The target was a PEGA domain-containing protein from Microvirgula: MKRLSLVALLALTACALPHTDVRTATLRPTLSVVGAPARAQLFVDGIAAGDASQYDGVRQTLTVEEGPHQLRVAADGQDLYRQQVLLTNGERHVIRLGEAAR

The starting binder was a 116-residue nanobody: QVQLVESGGGLVRTGGSLRLSCAASGSGSDIYSAKWYRQAPGLQREWIATILRGGLTAYASSVEGRFTGSRENEETVYLYLNNLEPEDTAVYYCEVKLKGSDTSYWGQGTQVTVSS

Structure prediction before any mutation:
């Protein structure tokens, strides 16, 4: 007697195991800046995070605590962007400047 | 004179965890930024994490979600390495800048080895 143990059709598998969502509940907000000119500085709550053009979501992305934050991008003594925002866990906040804003 | 010491490396198995430490010594040391890099044999040094004040951090995509940086105090930062994989095997370096200065200080590195 041969046995056809074929249960292969139930491979509905594992694509139903999207446990990545567990991390979404604990993922802190992120912040990036697109279109920043050279030498622009990014500030979060007065803390200098460094060159805003490096935090473009490709080279670097800044992770920030959830809650209210004052965001500022400045170059050559001028504010290019200044907003108070509320950041929530799982959020990807993008500051768009220059042509990226238009 | 500021001296920077990394520690906490070692041998762990896949899935294991380590805590790396980066400590600045010297009168008035106050870390403003700490950046972690790693270099595996035969590869170029790779930035992996930045730890700033105010809970601000940044991570390379290769380690995001597995590595977490934090400050212990003004002179010490940690990098927690979780769910380690053999590809994480490298010498880990810390670069710091102190408050009020643009000078970078580097440690000598700490070896992390992840076995299958």
């Amino acid at each position: 007697m041969k046995r056809l143990s074929l249960v292969a059709l139930l491979a509905l598998t594992a694509c139903a195991l999207p446990h990545t969502d567990v991390r979404t509940a604990t993922l802190r907000p992120t912040l990036s800046v697109v279109g920043a000119p050279a030498r622009a500085q990014l500030f979060v709550d007065g803390i200098a995070a460094g060159d805003a053009s490096q935090y473009d979501g490709v080279r670097q992305t800044l992770t920030v605590e959830e809650g209210p934050h004052q965001l500022r991008v400045a170059a050559d003594g001028q504010d290019l962007y200044r907003q108070q925002v509320l950041l929530t866990n799982g959020e990807r906040h993008v500051i768009r400047l220059g042509e990226a804003a238009r | 004179q500021v001296q920077l010491v990394e520690s906490g490396g070692g041998l762990v198995r896949t899935g294991g965890s380590l805590r790396l430490s980066c400590a600045a010594s010297g009168s008035g040391s106050d870390i403003y930024s700490a950046k972690w890099y790693r270099q595996a044999p035969g590869l170029q040094r790779e930035w992996i994490a930045t730890i700033l004040r105010g809970g601000l951090t940044a991570y390379a995509s290769s380690v995001e979600g597995r590595f977490t940086g934090s400050r212990e105090n003004e002179e010490t930062v940690y990098l927690y390495l979780n769910n380690l994989e053999p590809e994480d095997t490298a010498v880990y370096y810390c670069e710091v800048k102190l408050k009020g200065s643009d000078t970078s200080y580097w440690g000598q590195g700490t070896q992390v080895t992840v076995s299958s």

The site combined strand residues of the target (Val44, Ile47, Ala48 and Ala49) with nearby loops, including the stretch from Arg59 to Glu65. The nanobody met it mostly through CDR2, its second binding loop, with help from Tyr32 in CDR1 and from framework Trp47, which rested against target Gln60. Residues are numbered sequentially along each chain, not by an antibody scheme. All structures and binding effects here were computed, and none was tested at the bench.

The first mutant was Leu52Tyr+Gly55Ile, both in CDR2. Leu52 had rested against target Ala49, while Gly55 only grazed target Thr63 and Glu65. The modelled interaction lost a great deal of strength against the starting sequence, which remained the working design. No reliable bound arrangement emerged. The added bulk may have been hard to fit, but the loss could not be pinned on either swap.

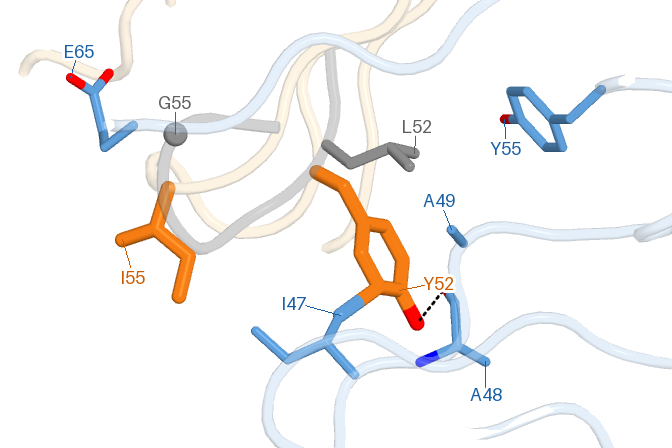
Leu52Tyr+Gly55Ile, with old side chains in gray, new ones in orange, and target Ile47, Ala48, Ala49, Tyr55 and Glu65 in blue. Throughout, dashed lines are the polar contacts of just the one model drawn; the text counts only contacts that most of the models share.

Gly54Pro changed a CDR2 glycine that lay just within reach of target Ile47 and Glu65. When the binder carried it, predicted affinity fell sharply, and the nanobody could not be placed with confidence. Glycine can adopt backbone angles that other residues find costly, whereas proline is the most restricted of all, so the loop may have lost a shape it needed.

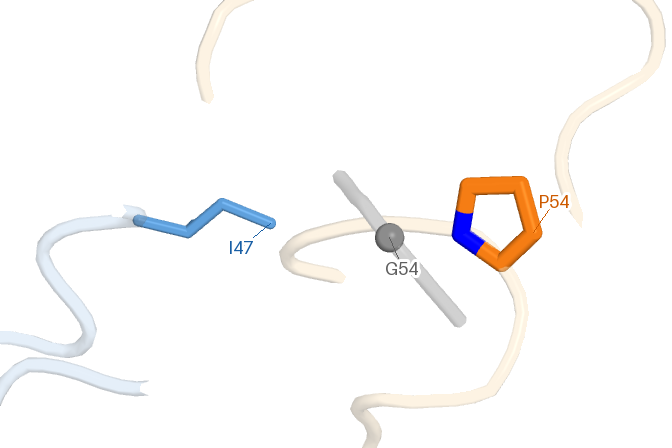
Gly54Pro laid onto the working design's pose, beside target Ile47.

Leu52Phe put an aromatic ring in place of the leucine that leaned on target Ala49. It made for a worse predicted binder. The ring touched target Ile47 as well as Ala49, binder Ala58 met target Tyr55, and binder Tyr59 and Ser61 formed backbone hydrogen bonds with target Thr61 and Arg59, respectively. Binder Leu56, however, lost contact with target Val64. The larger side chain may have shifted the nanobody into a poorer fit despite the added contacts.

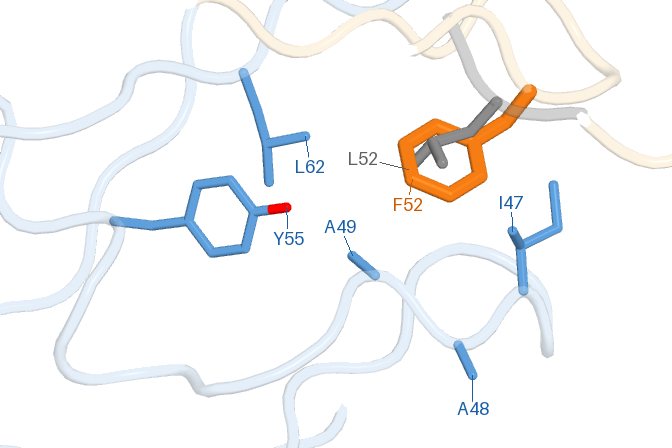
Leu52Phe with target Ile47, Ala48, Ala49, Tyr55 and Leu62.

Gly54Tyr returned to the glycine that skimmed target Ile47 and Glu65. Owing to this swap, the computed complex weakened greatly. There was no dependable pose to inspect, but a large ring could have crowded the loop, or the backbone could have needed glycine's freedom.

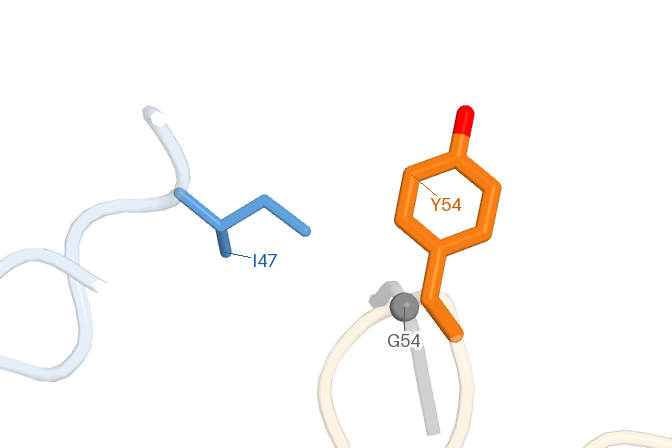
Gly54Tyr next to target Ile47.

Ala58Asp brought a negative charge to a CDR2 position where alanine lightly touched target Tyr55, Gln60, Thr61 and Leu62. Checked in silico, it looked like a major downgrade, with no trustworthy binding geometry. A carboxylate is expensive to pull out of water, and those uncharged neighbours probably offered too little in return.

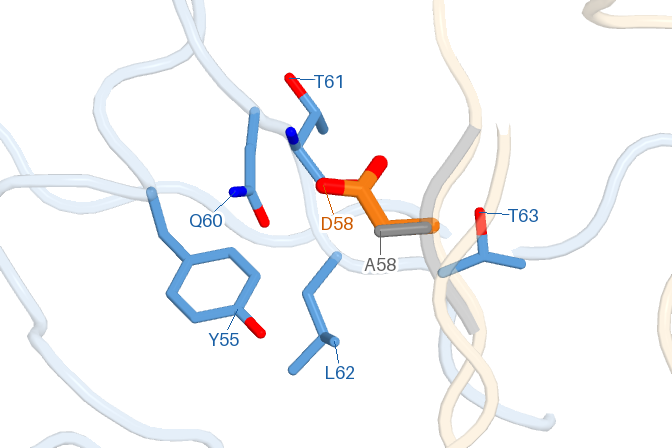
Ala58Asp superimposed on the working design's pose, among target Tyr55 and Gln60 through Thr63.

Gly54Phe placed a purely hydrophobic ring where glycine had brushed target Ile47 and Glu65. This mutant's predicted interaction was far weaker than the working design's, and its placement was uncertain. Since phenylalanine fared like tyrosine, the hydroxyl was an unlikely culprit, leaving bulk or the loss of glycine itself.

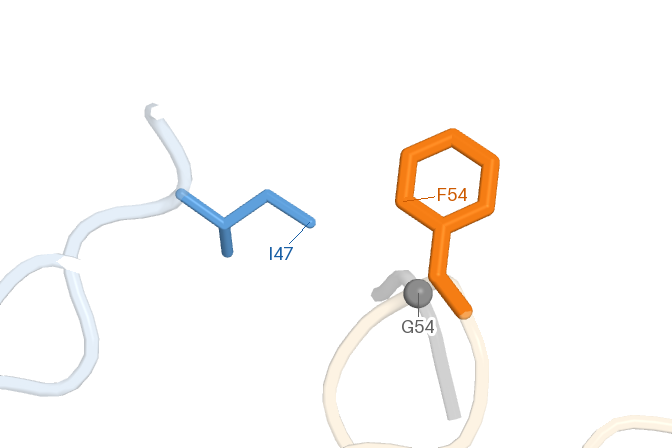
Gly54Phe alongside target Ile47.

Gly54Ser+Tyr59Phe paired two modest swaps in CDR2. Gly54 had its faint contacts with target Ile47 and Glu65, and binder Tyr59 just reached target Thr61. With both in the binder, expected affinity dropped steeply, and no convincing pose was found. Even serine may have been too much at position 54, though removing the tyrosine's hydroxyl could also have been responsible.

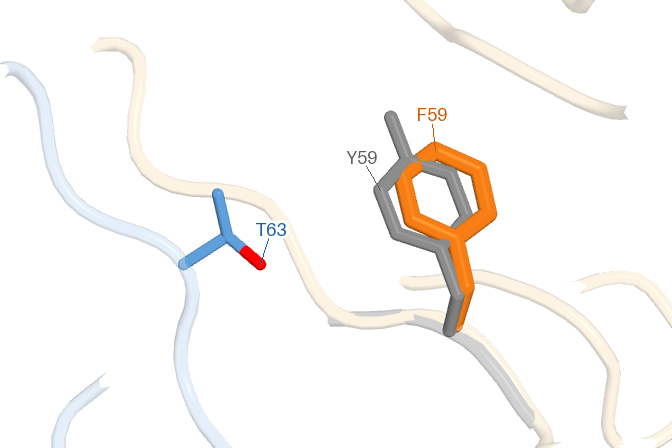
Tyr59Phe laid onto the working design's pose, near target Thr63.

Tyr32Met+Leu52Tyr changed both CDR1 and CDR2. Tyr32 had hydrogen-bonded to the backbone of target Ala48, and Leu52 sat against neighbouring Ala49. The pair made for a much worse binder in the model, with no settled position on the target. Methionine cannot replace a tyrosine hydroxyl as a hydrogen-bonding group, and position 52 had grown larger, so either swap could have hurt.

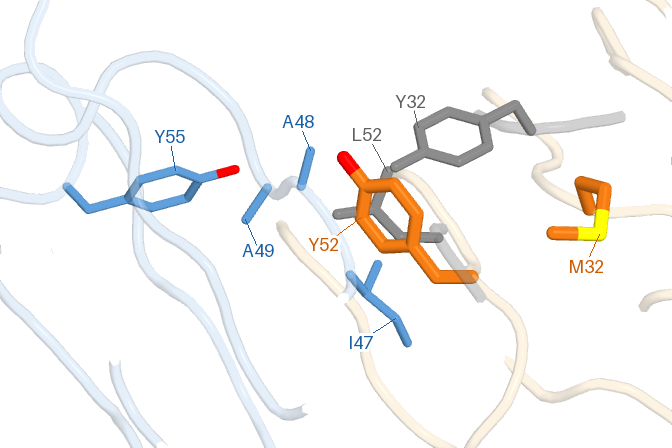
Tyr32Met+Leu52Tyr with target Ile47, Ala48, Ala49 and Tyr55.

Thr57Tyr altered the CDR2 residue whose backbone was hydrogen-bonded to that of target Thr63. The modelled complex weakened severely as a result, and its geometry became unreliable. A backbone bond can still depend on the side chain: threonine's compact, branched shape favors an extended backbone, and it may have suited a space that tyrosine did not.

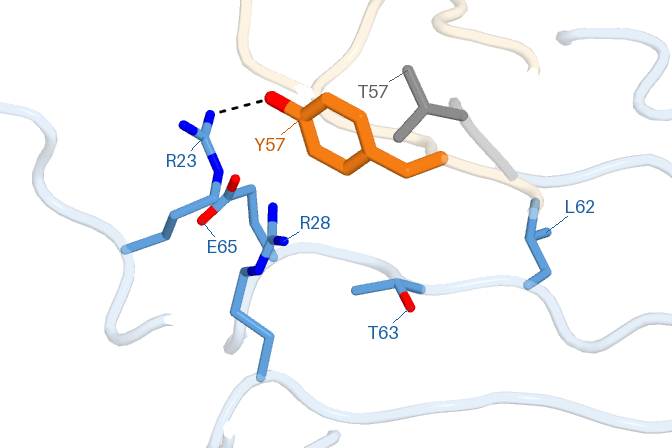
Thr57Tyr among target Arg23, Arg28, Leu62, Thr63 and Glu65.

Leu52Ala+Arg53Thr shortened adjacent CDR2 side chains that had lain against target Ala49 and Ile47, respectively. On computation, it looked like a steep downgrade. No firm pose remained. Trimming both probably removed useful cover from the target's nonpolar strand, though their separate effects were unknown.

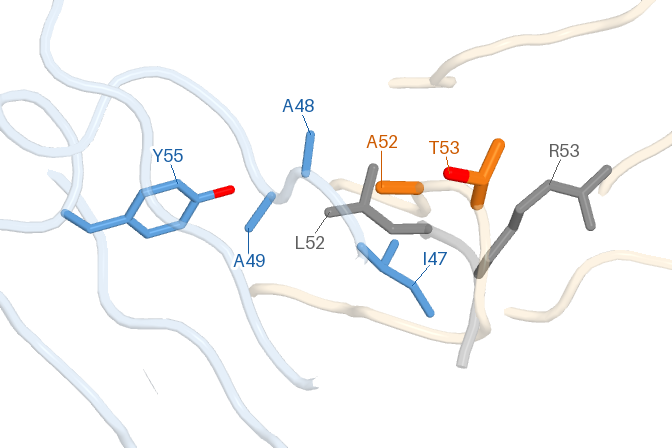
Leu52Ala+Arg53Thr beside target Ile47, Ala48, Ala49 and Tyr55.

Gly54Glu+Thr57Pro replaced the glycine near target Ile47 and Glu65, along with the threonine paired to the backbone of target Thr63. The predicted interaction lost much of its strength, and the nanobody had no clear placement. Proline lacks the amide hydrogen used in backbone pairing, while glutamate removed a glycine and put one acid near another. Any of these could have contributed.

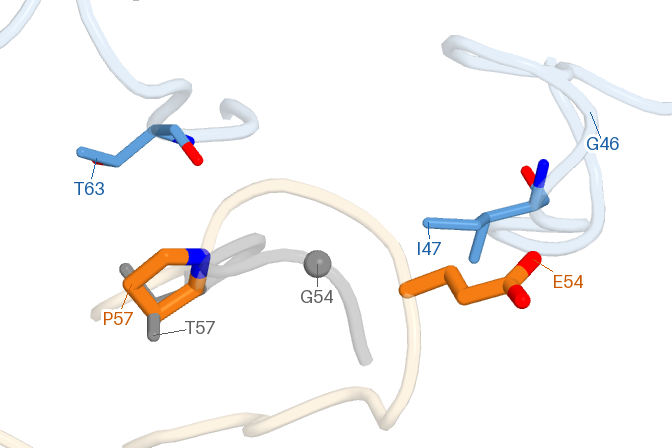
Gly54Glu+Thr57Pro overlaid on the working design's pose, with target Gly46, Ile47 and Thr63.

Ala58Ser added a hydroxyl to the alanine that sat loosely among target Tyr55, Gln60, Thr61 and Leu62. With serine there, the binder's predicted affinity rose, and this mutant became the working design. Ser58 hydrogen-bonded to target Gln60 and to the backbone of target Thr61. A small, neutral group that can donate a hydrogen bond apparently suited this spot in a way that charged aspartate had not.

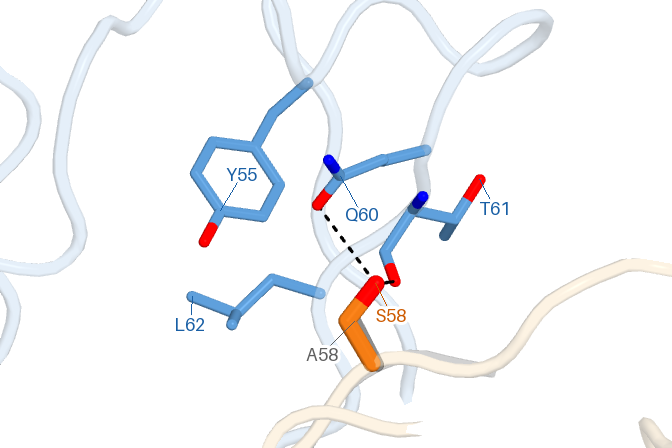
Ala58Ser with target Tyr55, Gln60, Thr61 and Leu62.

Leu52Ile, made on top of Ser58, moved the branch point of the side chain touching target Ala49. It made for a better predicted binder and was carried forward. Ile52 rested on the same alanine, so the contacts alone did not explain the gain. Branching closer to the backbone may have improved the fit or steadied the loop without adding volume.

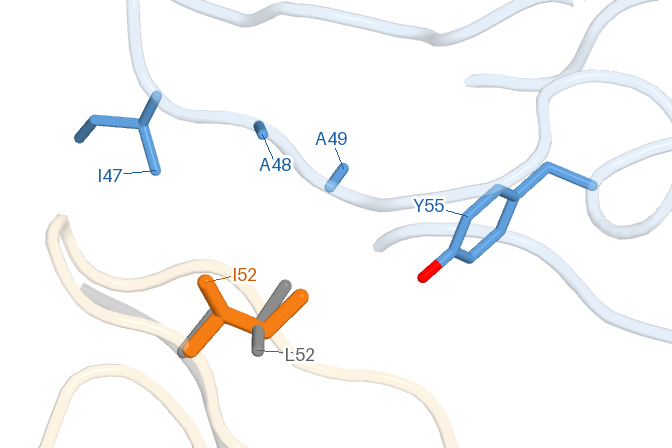
Leu52Ile near target Ile47, Ala48, Ala49 and Tyr55.

Ile52Tyr then exchanged that isoleucine, still against target Ala49, for a large polar ring. Owing to the swap, the computed complex weakened greatly, and Ile52 stayed. Tyr52 kept the contact with target Ala49 and even added a hydrogen bond to its backbone. Taken with the phenylalanine result, this suggested that a ring fitted poorly here, at a cost the extra bond could not repay.

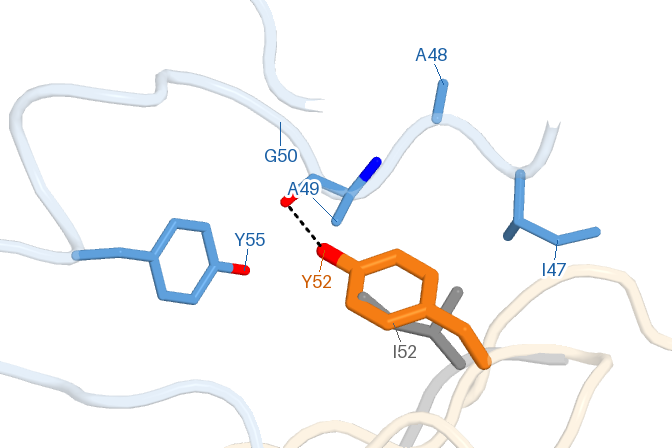
Ile52Tyr with target Ile47 through Gly50 and Tyr55.

Gly55Ile came next, this time alone. In the working design, the backbone of binder Gly55 was hydrogen-bonded to target Arg28. Checked in silico, the swap looked like a large downgrade, leaving no credible pose. A hydrophobic side chain branched so near the backbone may have distorted the loop beside the target's charged Arg28 and Glu65.

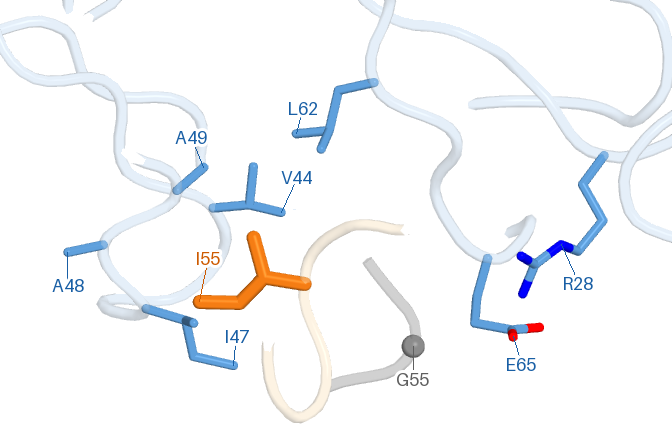
Gly55Ile laid onto the working design's pose, with target residues including Arg28, Val44, Ile47, Leu62 and Glu65.

Gly55Lys put a long, flexible, positive side chain on the same backbone partner of target Arg28. The mutant's modelled interaction lost strength against the working design. Lys55 lay against target Ile47, as did binder Arg53, but the backbone bond to target Arg28 was gone and no salt bridge appeared. The new packing seemingly did not make up for the lost bond.

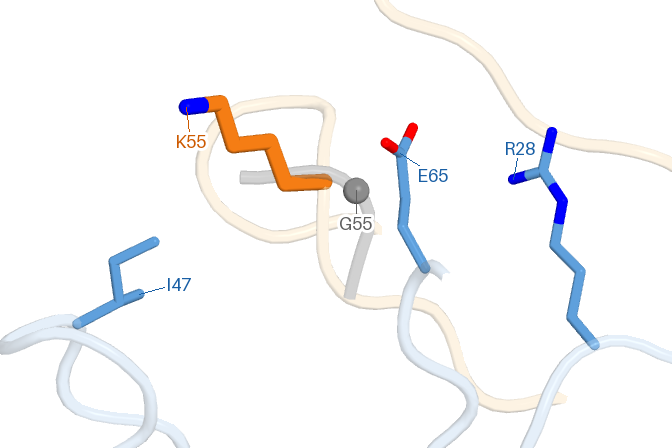
Gly55Lys beside target Arg28, Ile47 and Glu65.

Gly55Arg+Leu56Met changed the glycine bonded to target Arg28 and the adjoining leucine, which nestled among target Val44, Ile47, Leu62 and Val64. When the binder carried both, its expected affinity rose, and the pair joined the working design.

Arg55 kept the backbone bond to target Arg28 and lay against target Glu65, forming a salt bridge with it, although this also brought a positive charge close to Arg28. Met56 touched the same hydrophobic residues as leucine had. Elsewhere, binder Tyr32 gained contact with target Ile47, and binder Ser58 lost its bond to target Gln60. The salt bridge was a plausible source of the gain, but so was methionine's more adaptable shape, and neither swap was tried alone.

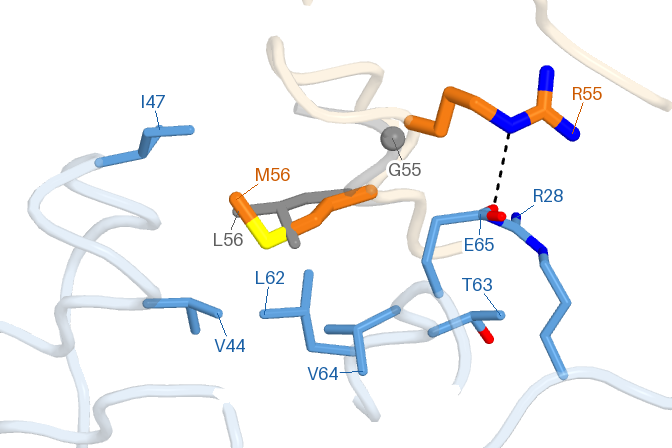
Gly55Arg+Leu56Met among target Arg28, Val44, Ile47 and Leu62 through Glu65.

Arg53Leu replaced an arginine that by then only brushed target Ile47. It made for a far worse binder in the prediction and was dropped. Leu53 did settle against target Ile47, but binder Arg55 no longer packed against target Glu65. A local hydrophobic gain may have come at the price of rearranging the rest of the loop.

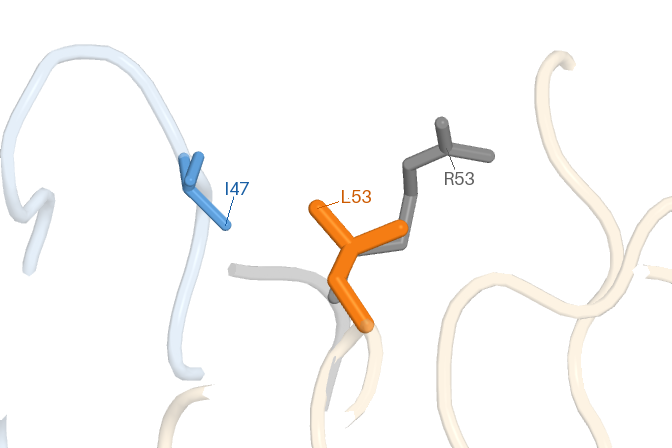
Arg53Leu near target Ile47, with the working design laid onto the mutant's pose.

Thr57Asn exchanged one small polar residue for another. At this point Thr57 hydrogen-bonded to target Arg28 as well as pairing with the backbone of target Thr63. With this swap, the modelled complex weakened sharply and had no well-defined arrangement. Polarity alone was apparently not enough, and threonine's branching or the exact position of its hydroxyl probably mattered.

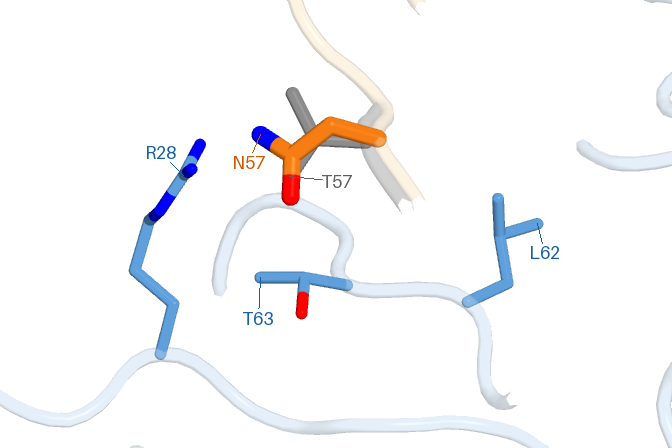
Thr57Asn with target Arg28, Leu62 and Thr63.

The best design overall carried Leu52Ile+Gly55Arg+Leu56Met+Ala58Ser. It was predicted to bind far better than the starting nanobody, and its interface was modelled with confidence.

Its sequence was: QVQLVESGGGLVRTGGSLRLSCAASGSGSDIYSAKWYRQAPGLQREWIATIIRGRMTSYASSVEGRFTGSRENEETVYLYLNNLEPEDTAVYYCEVKLKGSDTSYWGQGTQVTVSS

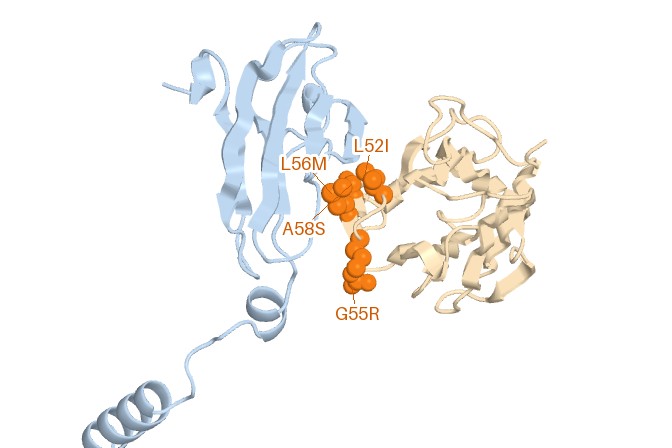
The whole final complex, with the target in pale blue, the binder in pale orange, and the side chains changed by Leu52Ile+Gly55Arg+Leu56Met+Ala58Ser as orange spheres.

For this target, the predictions favored a CDR2 with a hydrophobic centre and well-placed polar groups around it. Binder position 56 supplied that centre, with methionine or leucine covering target Val44, Ile47, Leu62 and Val64. Beside it, Thr57 paired with the backbone of target Thr63 and bonded to target Arg28, and a small, neutral serine at 58 reached the backbone of target Thr61. Arginine at 55, favored in combination with Met56, bridged to target Glu65 while keeping its backbone bond to target Arg28. Position 52 did best with a medium-sized aliphatic side chain, isoleucine, against target Ala49. Outside CDR2, binder Tyr32 held on to target Ile47 and Ala48 and binder Trp47 to target Gln60, though neither was varied on its own.

The predictions argued against aromatic rings at binder position 52, leucine at 53, isoleucine or lysine at 55, and aspartate at 58, even where such swaps added contacts. They also favored leaving Gly54 and Thr57 in place: every mutant that changed either, alone or with another swap, was predicted to bind far worse.